Interviewer: The target is a bacterial DUF5615 domain-containing protein, with this sequence: MKFLLDVLVERAIAEWLREEGYDVVEVREIDSHLPDSAILQVALQENRIIITMDKDFGELAVRQGHSHCGIIRLPDVTILARKALLQSILQNRSDALSKGALITVGRQKIRIRYR

The starting design is a 70-residue minibinder: GQDDDDESSDLFDWLIFFFIYIVEKLLEAIAKKFDGKDAEKAKERIEKILERIFKAIFKLMKILKQRQQQ

Predicted structure:
Amino acid sequence: MKFLLDVLVERAIAEWLREEGYDVVEVREIDSHLPDSAILQVALQENRIIITMDKDFGELAVRQGHSHCGIIRLPDVTILARKALLQSILQNRSDALSKGALITVGRQKIRIRYR
Amino acid sequence: GQDDDDESSDLFDWLIFFFIYIVEKLLEAIAKKFDGKDAEKAKERIEKILERIFKAIFKLMKILKQRQQQ
Repeated sequence: MKFLLDVLVERAIAEWLREEGYDVVEVREIDSHLPDSAILQVALQENRIIITMDKDFGELAVRQGHSHCGIIRLPDVTILARKALLQSILQNRSDALSKGALITVGRQKIRIRYR
Repeated sequence: GQDDDDESSDLFDWLIFFFIYIVEKLLEAIAKKFDGKDAEKAKERIEKILERIFKAIFKLMKILKQRQQQ
């Protein structure tokens, strides 16, 4: 699996995913000021799942009908909790990820929206 | 359900969210009870322990999921 990490996602999470053997690009490595539409386009062109903490990012993708290869929105919690939630998605929701779903992770539930 | 996960997935989601709730509350309590440097040292020790516990939980979840498929 290939990922594109929004600038709000900590570098430590990118490093952890790389240690797990995933292909990771961080938006800050390209341009820290990329607008959300450009991030969506880069991810689509490179077949990357977007990992973000931006509450509005997934909503923008759905409302504007932009194509994507999958989006995971993580909540504003500690980095330990954020890593645990992401690991749960990768381990337990691989079917949704293979279908390019929008996965919104809250503090009490996971919502999955299929394209 | 079409939008719902199976029962086993809901149980694992509940376990992860419950554990995260406990982690967040524990770290809040540490921040309230201790002064700056002492709070940071306590948080680091607790986070190391919690990370080891998370690894064990995910290993157990993987084992349980495999047994349910048998």

Where does it sit?

Designer: Its two helices lie against a mostly helical patch of the target. Leu80, Ala81, Ala84 and Leu85 form a nonpolar surface there, with Thr78 toward one end and Gln91 to Arg93 toward the other. Alongside run the target's Gly106 to Lys109 loop and the strand residue Ile110. All structures and binding outcomes here are computed estimates, not measurements.

Interviewer: Does the binder do better with isoleucine 20 to phenylalanine?

Designer: No, it is predicted to bind worse. Ile20, in the first helix, rests against the target's Ala81 and Leu85, whereas this candidate cannot be placed reliably. The ring is probably too bulky for that space, and Ile20 stays.

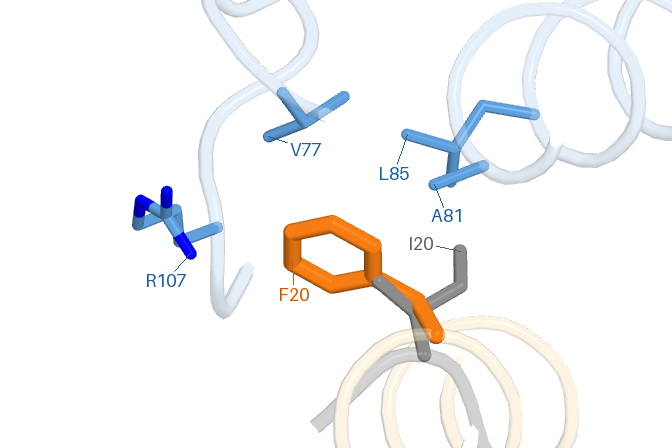
Isoleucine 20 to phenylalanine, with the old side chain gray, the new one orange, and target residues including Ala81 and Leu85 blue. Each close-up shows one of several predicted models, with close polar atoms joined by dashes; the discussion ignores those that don't recur across predictions.

Interviewer: Is phenylalanine 17 to glutamine beneficial, detrimental or neutral?

Designer: Detrimental, by prediction. Phe17 reaches from the first helix to the target's Leu85, Val105 and Arg107 through Ile110. With glutamine, no dependable binding arrangement emerges. A polar amide seems a poor substitute for that nonpolar ring, so the mutation is dropped.

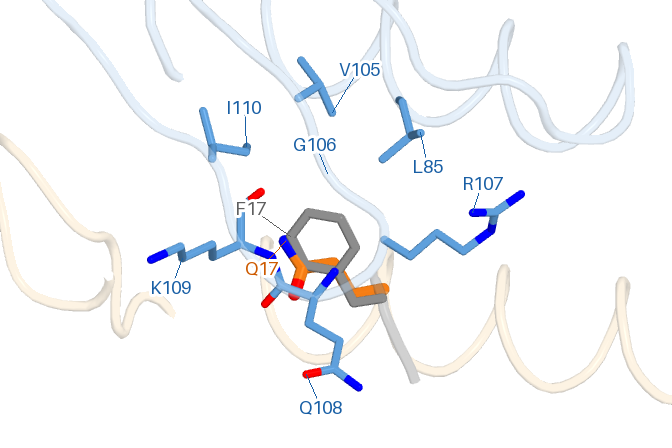
Phenylalanine 17 to glutamine, beside target Leu85 and Val105 through Ile110.

Interviewer: How would you characterise aspartate 13 to serine?

Designer: Unfavourable: modelled binding suffers. Asp13, also in the first helix, forms a salt bridge with the target's Arg93 and touches its Ile110. The serine candidate's position is uncertain, but losing the negative charge is a plausible cause. Aspartate remains.

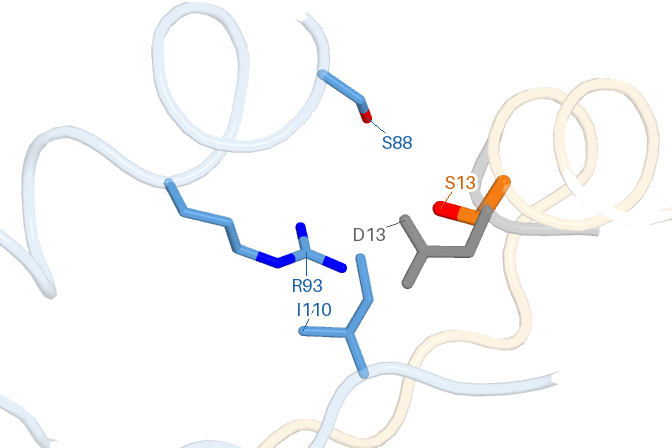
Aspartate 13 to serine, with target Ser88, Arg93 and Ile110.

Interviewer: What's the outcome of phenylalanine 17 to leucine?

Designer: No meaningful shift in predicted binding. Of the ring's partners on the target, leucine keeps only Gln108 and Lys109. That suggests a compact nonpolar side chain can serve without reproducing every contact. The working design still has phenylalanine.

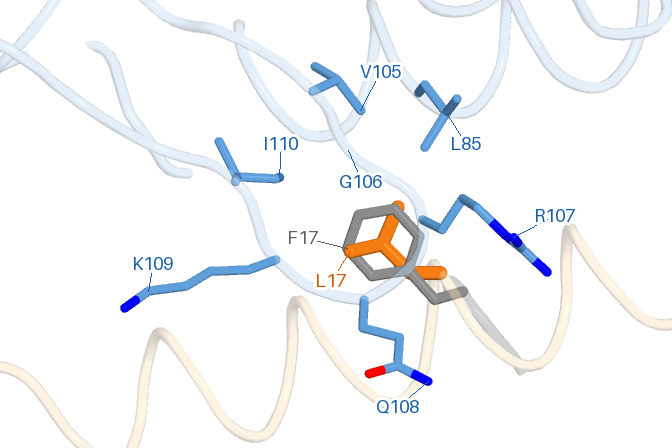
Phenylalanine 17 to leucine, near target Leu85 and Val105 through Ile110.

Interviewer: Would leucine 27 to methionine be worth keeping?

Designer: Yes, computed binding improves. Leu27, further along the first helix, only grazes the target's Thr78, while methionine settles against it. The longer, flexible side chain probably closes a small gap. This candidate becomes the working design.

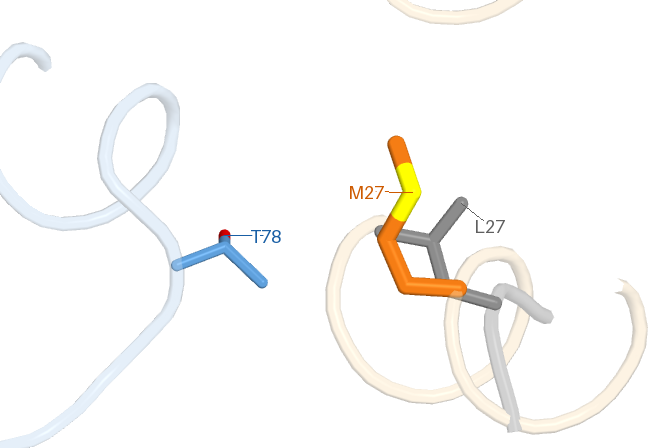
Leucine 27 to methionine, next to target Thr78.

Interviewer: Is binding better with aspartate 13 to glutamate?

Designer: No, the prediction is about the same. Glutamate preserves the salt bridge to the target's Arg93 and adds contact with its Ile110, which aspartate lacks in the current working design. However, the binder's Glu24 loses its hydrogen bonds and packing with target Thr78. Gain and loss may cancel, and Asp13 stays.

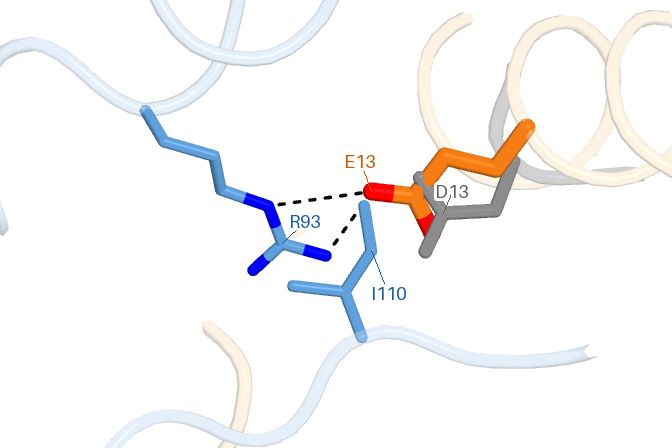
Aspartate 13 to glutamate, with target Arg93 and Ile110.

Interviewer: Which label fits methionine 61 to phenylalanine: beneficial, detrimental or neutral?

Designer: Detrimental in the prediction, so it is set aside. In the second helix, the ring lies against the target's Gln91 and Asn92, which methionine hardly reaches, and binder Phe12 gains contact with target Ser88. But binder Phe58 loses its contact with target Ala84 and its backbone hydrogen bond to Gln91. The added bulk may unsettle that neighbour.

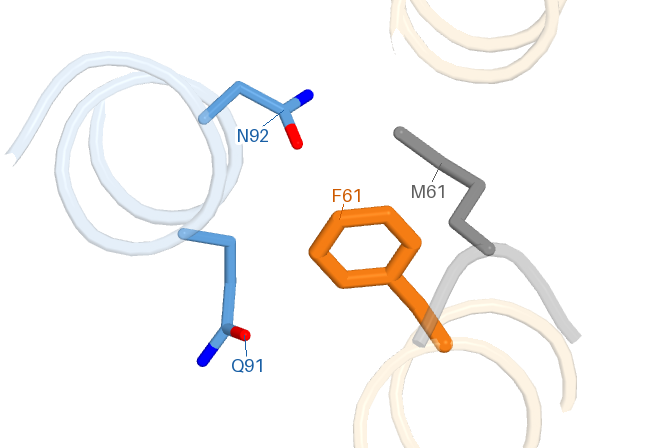
Methionine 61 to phenylalanine, beside target Gln91 and Asn92.

Interviewer: Describe the effect of phenylalanine 17 to histidine.

Designer: Strongly unfavourable: predicted binding is far worse. Phenylalanine's fit against the target's Leu85 and Arg107 through Ile110 gives way to an uncertain placement. Histidine is aromatic but much more polar, so a ring alone appears insufficient. Phe17 is retained.

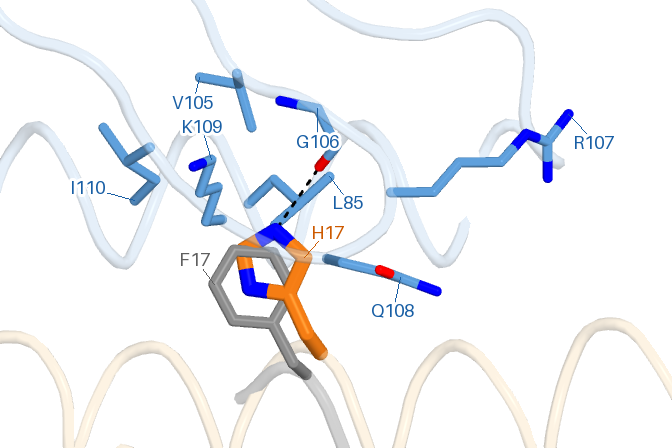
Phenylalanine 17 to histidine, with target Leu85 and Val105 through Ile110.

Interviewer: What comes of phenylalanine 17 to methionine?

Designer: A reduction in expected binding, so it isn't adopted. There is no trustworthy arrangement to compare with the ring's contacts at target Leu85 and the loop. Methionine is nonpolar, like the tolerated leucine, so shape or flexibility probably matters too.

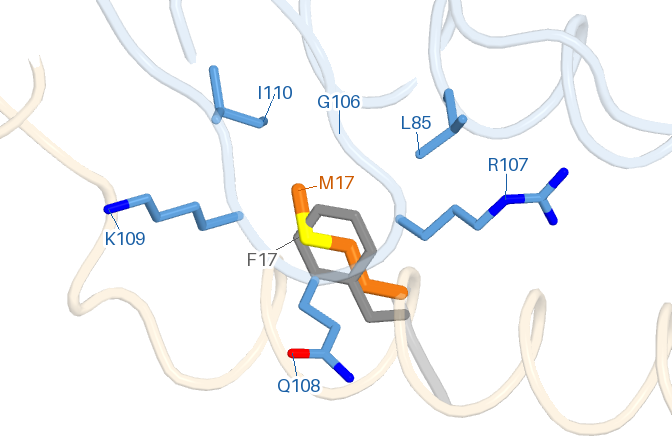
Phenylalanine 17 to methionine, near target Leu85 and Gly106 through Ile110.

Interviewer: Is phenylalanine 17 to tryptophan worth adopting?

Designer: No, modelled binding declines sharply. This candidate also lacks a well-defined position on the target. The space phenylalanine occupies between the target's Leu85 and its loop may be too small for a double ring.

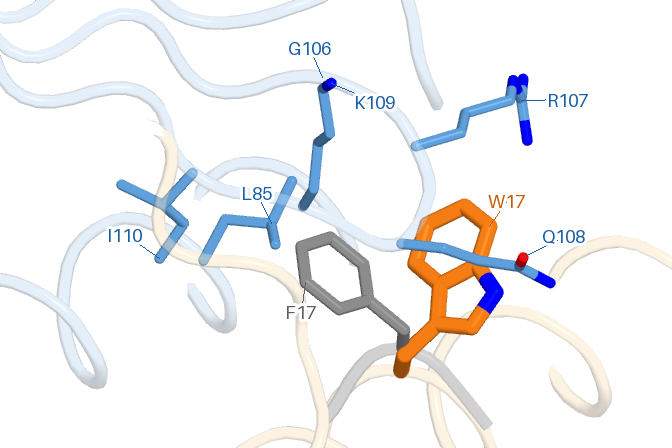
Phenylalanine 17 to tryptophan, beside target Leu85 and Gly106 through Ile110.

Interviewer: Does isoleucine 20 to valine give better binding?

Designer: Yes, better in the prediction. Valine keeps the contacts with the target's Ala81 and Leu85. Binder Ile16 now meets target Leu85 and binder Phe54 meets target Lys83, though binder Phe58 stops packing against Gln91. A smaller side chain may let the helix sit closer, which also fits phenylalanine's poor showing here. Val20 joins Met27 in the working design.

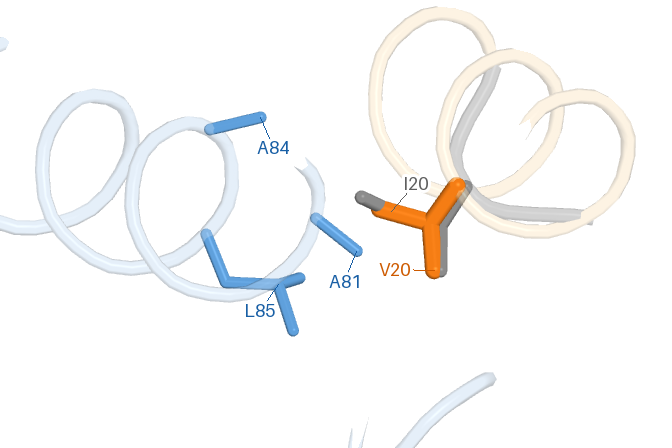
Isoleucine 20 to valine, with target Ala81, Ala84 and Leu85.

Interviewer: Would you call aspartate 5 to glutamate beneficial, detrimental or neutral?

Designer: Neutral, as computed. Asp5 lies in a loop near the binder's start and has no lasting target contact. Glutamate merely brushes the target's Arg111 and Ile112, apparently too lightly to matter, and isn't carried forward.

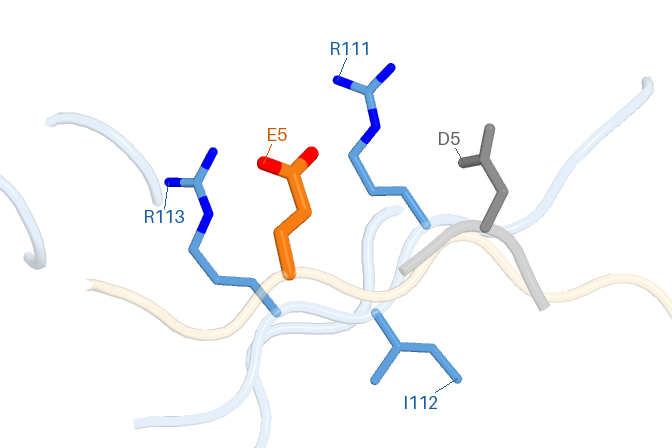
Aspartate 5 to glutamate, with the old binder laid onto the new pose near target Arg111, Ile112 and Arg113.

Interviewer: What effect does phenylalanine 17 to glutamine have on this working design?

Designer: A very unfavourable one: predicted binding suffers badly. Glutamine touches the target's Gln108 but gives up Leu85, Arg107, Lys109 and Ile110. Binder Glu24 also loses a salt bridge to target Arg107, although binder Phe58 regains Gln91. The ring appears to help hold this side of the interface together, and it stays.

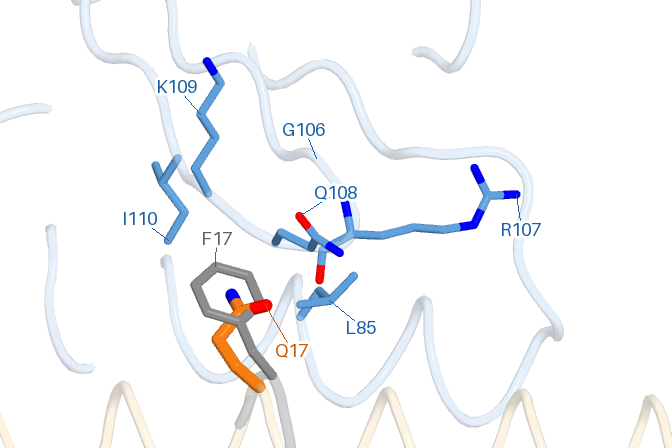
Phenylalanine 17 to glutamine, with target Leu85 and Gly106 through Ile110.

Interviewer: What's the result of lysine 62 to asparagine?

Designer: No real change in modelled binding. Lys62, in the second helix, skims the target's Gln91, while asparagine hydrogen-bonds to it. Such a bond may gain little because it replaces bonds to water. The working design keeps lysine.

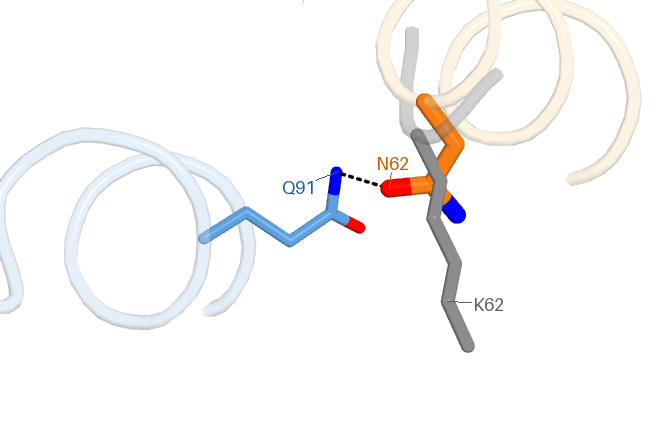
Lysine 62 to asparagine, next to target Gln91.

Interviewer: Would aspartate 6 to lysine earn a place?

Designer: Not especially; expected binding barely changes. At the start of the first helix, either side chain makes only glancing contact with the target's Ile110 and Ile112. That probably explains why even reversing the charge does so little. Asp6 remains.

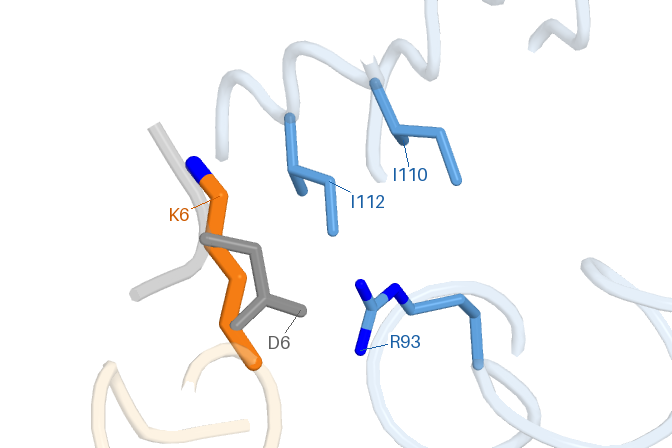
Aspartate 6 to lysine, with the old binder overlaid on the new pose near target Arg93, Ile110 and Ile112.

Interviewer: Does the binder fare better with phenylalanine 54 to leucine?

Designer: Yes, predicted binding is far better. Phe54, in the second helix, touches the target's Leu80, Lys83, Ala84 and Gln87, while leucine touches only Ala84. Meanwhile binder Glu51 gains packing against target Leu80, and binder Phe58 trades Ala84 for Gln91. Less bulk may let the helix seat more comfortably, though the contacts alone don't explain so large a gain. Leu54 enters the working design.

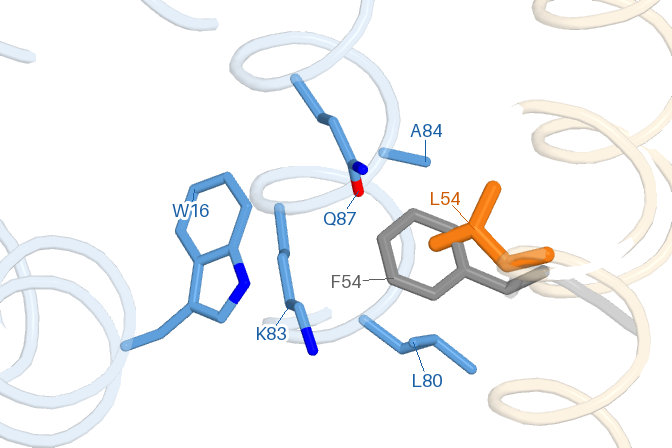
Phenylalanine 54 to leucine, among target Trp16, Leu80, Lys83, Ala84 and Gln87.

Interviewer: Beneficial, detrimental or neutral: leucine 26 to serine?

Designer: Neutral, according to the prediction. Neither side chain at this first-helix position engages the target consistently, so there is little at the interface to gain or lose. Leu26 is left in place.

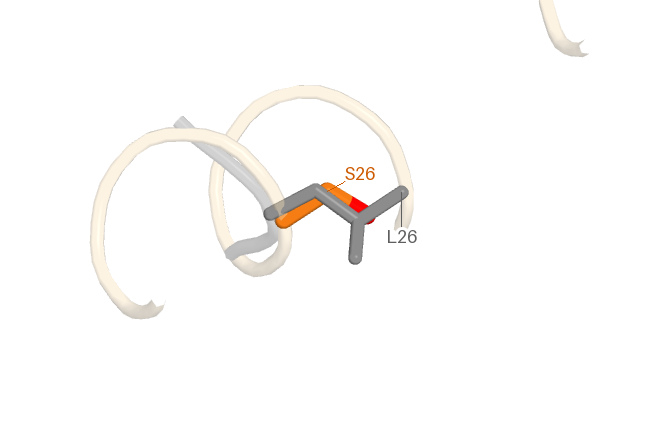
Leucine 26 to serine, with no target residue close enough to draw.

Interviewer: How does phenylalanine 58 to glutamate affect binding?

Designer: Very unfavourably: computed binding falls steeply. Phe58, in the second helix, covers the target's Gln87, Ser88 and Gln91, and its backbone hydrogen-bonds to Gln91. Glutamate retains only Gln87 and brings a negative charge close to the target's Glu20. Lost packing and repulsion probably both contribute, so phenylalanine stays.

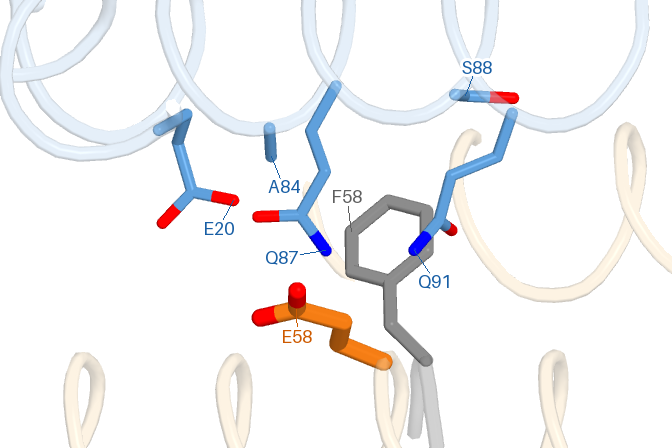
Phenylalanine 58 to glutamate, with target Glu20, Ala84, Gln87, Ser88 and Gln91.

Interviewer: What's the outcome of glutamine 68 to leucine?

Designer: No appreciable shift is predicted. Near the end of the second helix, neither residue keeps up contact with the target, so the added nonpolar surface seems to have no partner. The mutation isn't kept.

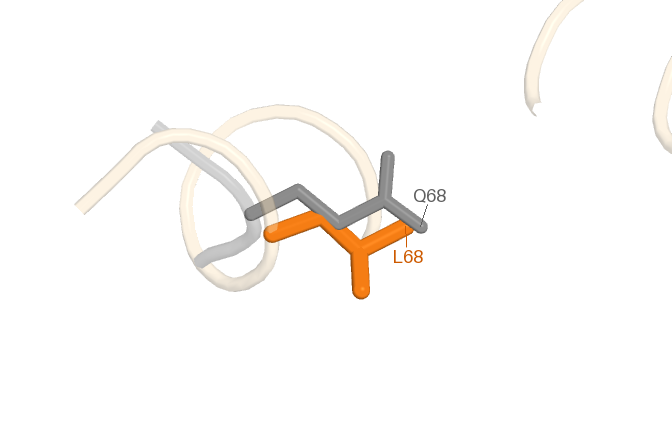
Glutamine 68 to leucine, with no target residue near enough to show.

Interviewer: Which design is best overall?

Designer: The one combining leucine 27 to methionine, isoleucine 20 to valine and phenylalanine 54 to leucine. It is predicted to bind far better than the start, with a confidently modelled interface. Its sequence is: GQDDDDESSDLFDWLIFFFVYIVEKLMEAIAKKFDGKDAEKAKERIEKILERILKAIFKLMKILKQRQQQ

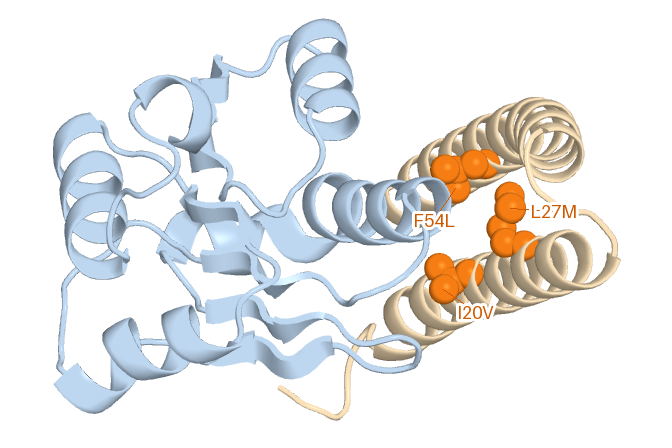
The final complex, with the target pale blue, the binder pale orange and the side chains that differ from the start as orange spheres.

Interviewer: So what does this target want from a binder?

Designer: The predictions favor modestly sized nonpolar side chains against the target's helix: Val20 on its Ala81 and Leu85, and Leu54 on its Ala84. Phenylalanine does worse at both positions, but suits binder position 17, between target Leu85 and the loop, and position 58, over target Gln87, Ser88 and Gln91. At position 27, they favor methionine's reach to target Thr78.

Around that core, the binder's acidic residues pair with the target's basic ones: Asp13 with Arg93, Glu51 with Lys83, and Glu24 with Arg107, alongside its hydrogen bonds to Thr78. Of these, only position 13 is probed directly, and either acid serves there.

The predictions argue against serine at 13, glutamate at 58, and polar, oversized or very flexible side chains at 17, where leucine is the only substitute tried that holds level. The mutations at binder positions 5, 6, 26, 62 and 68 make little difference. Overall, the modelled binding seems to depend more on how well the core fits than on adding contacts at its edges.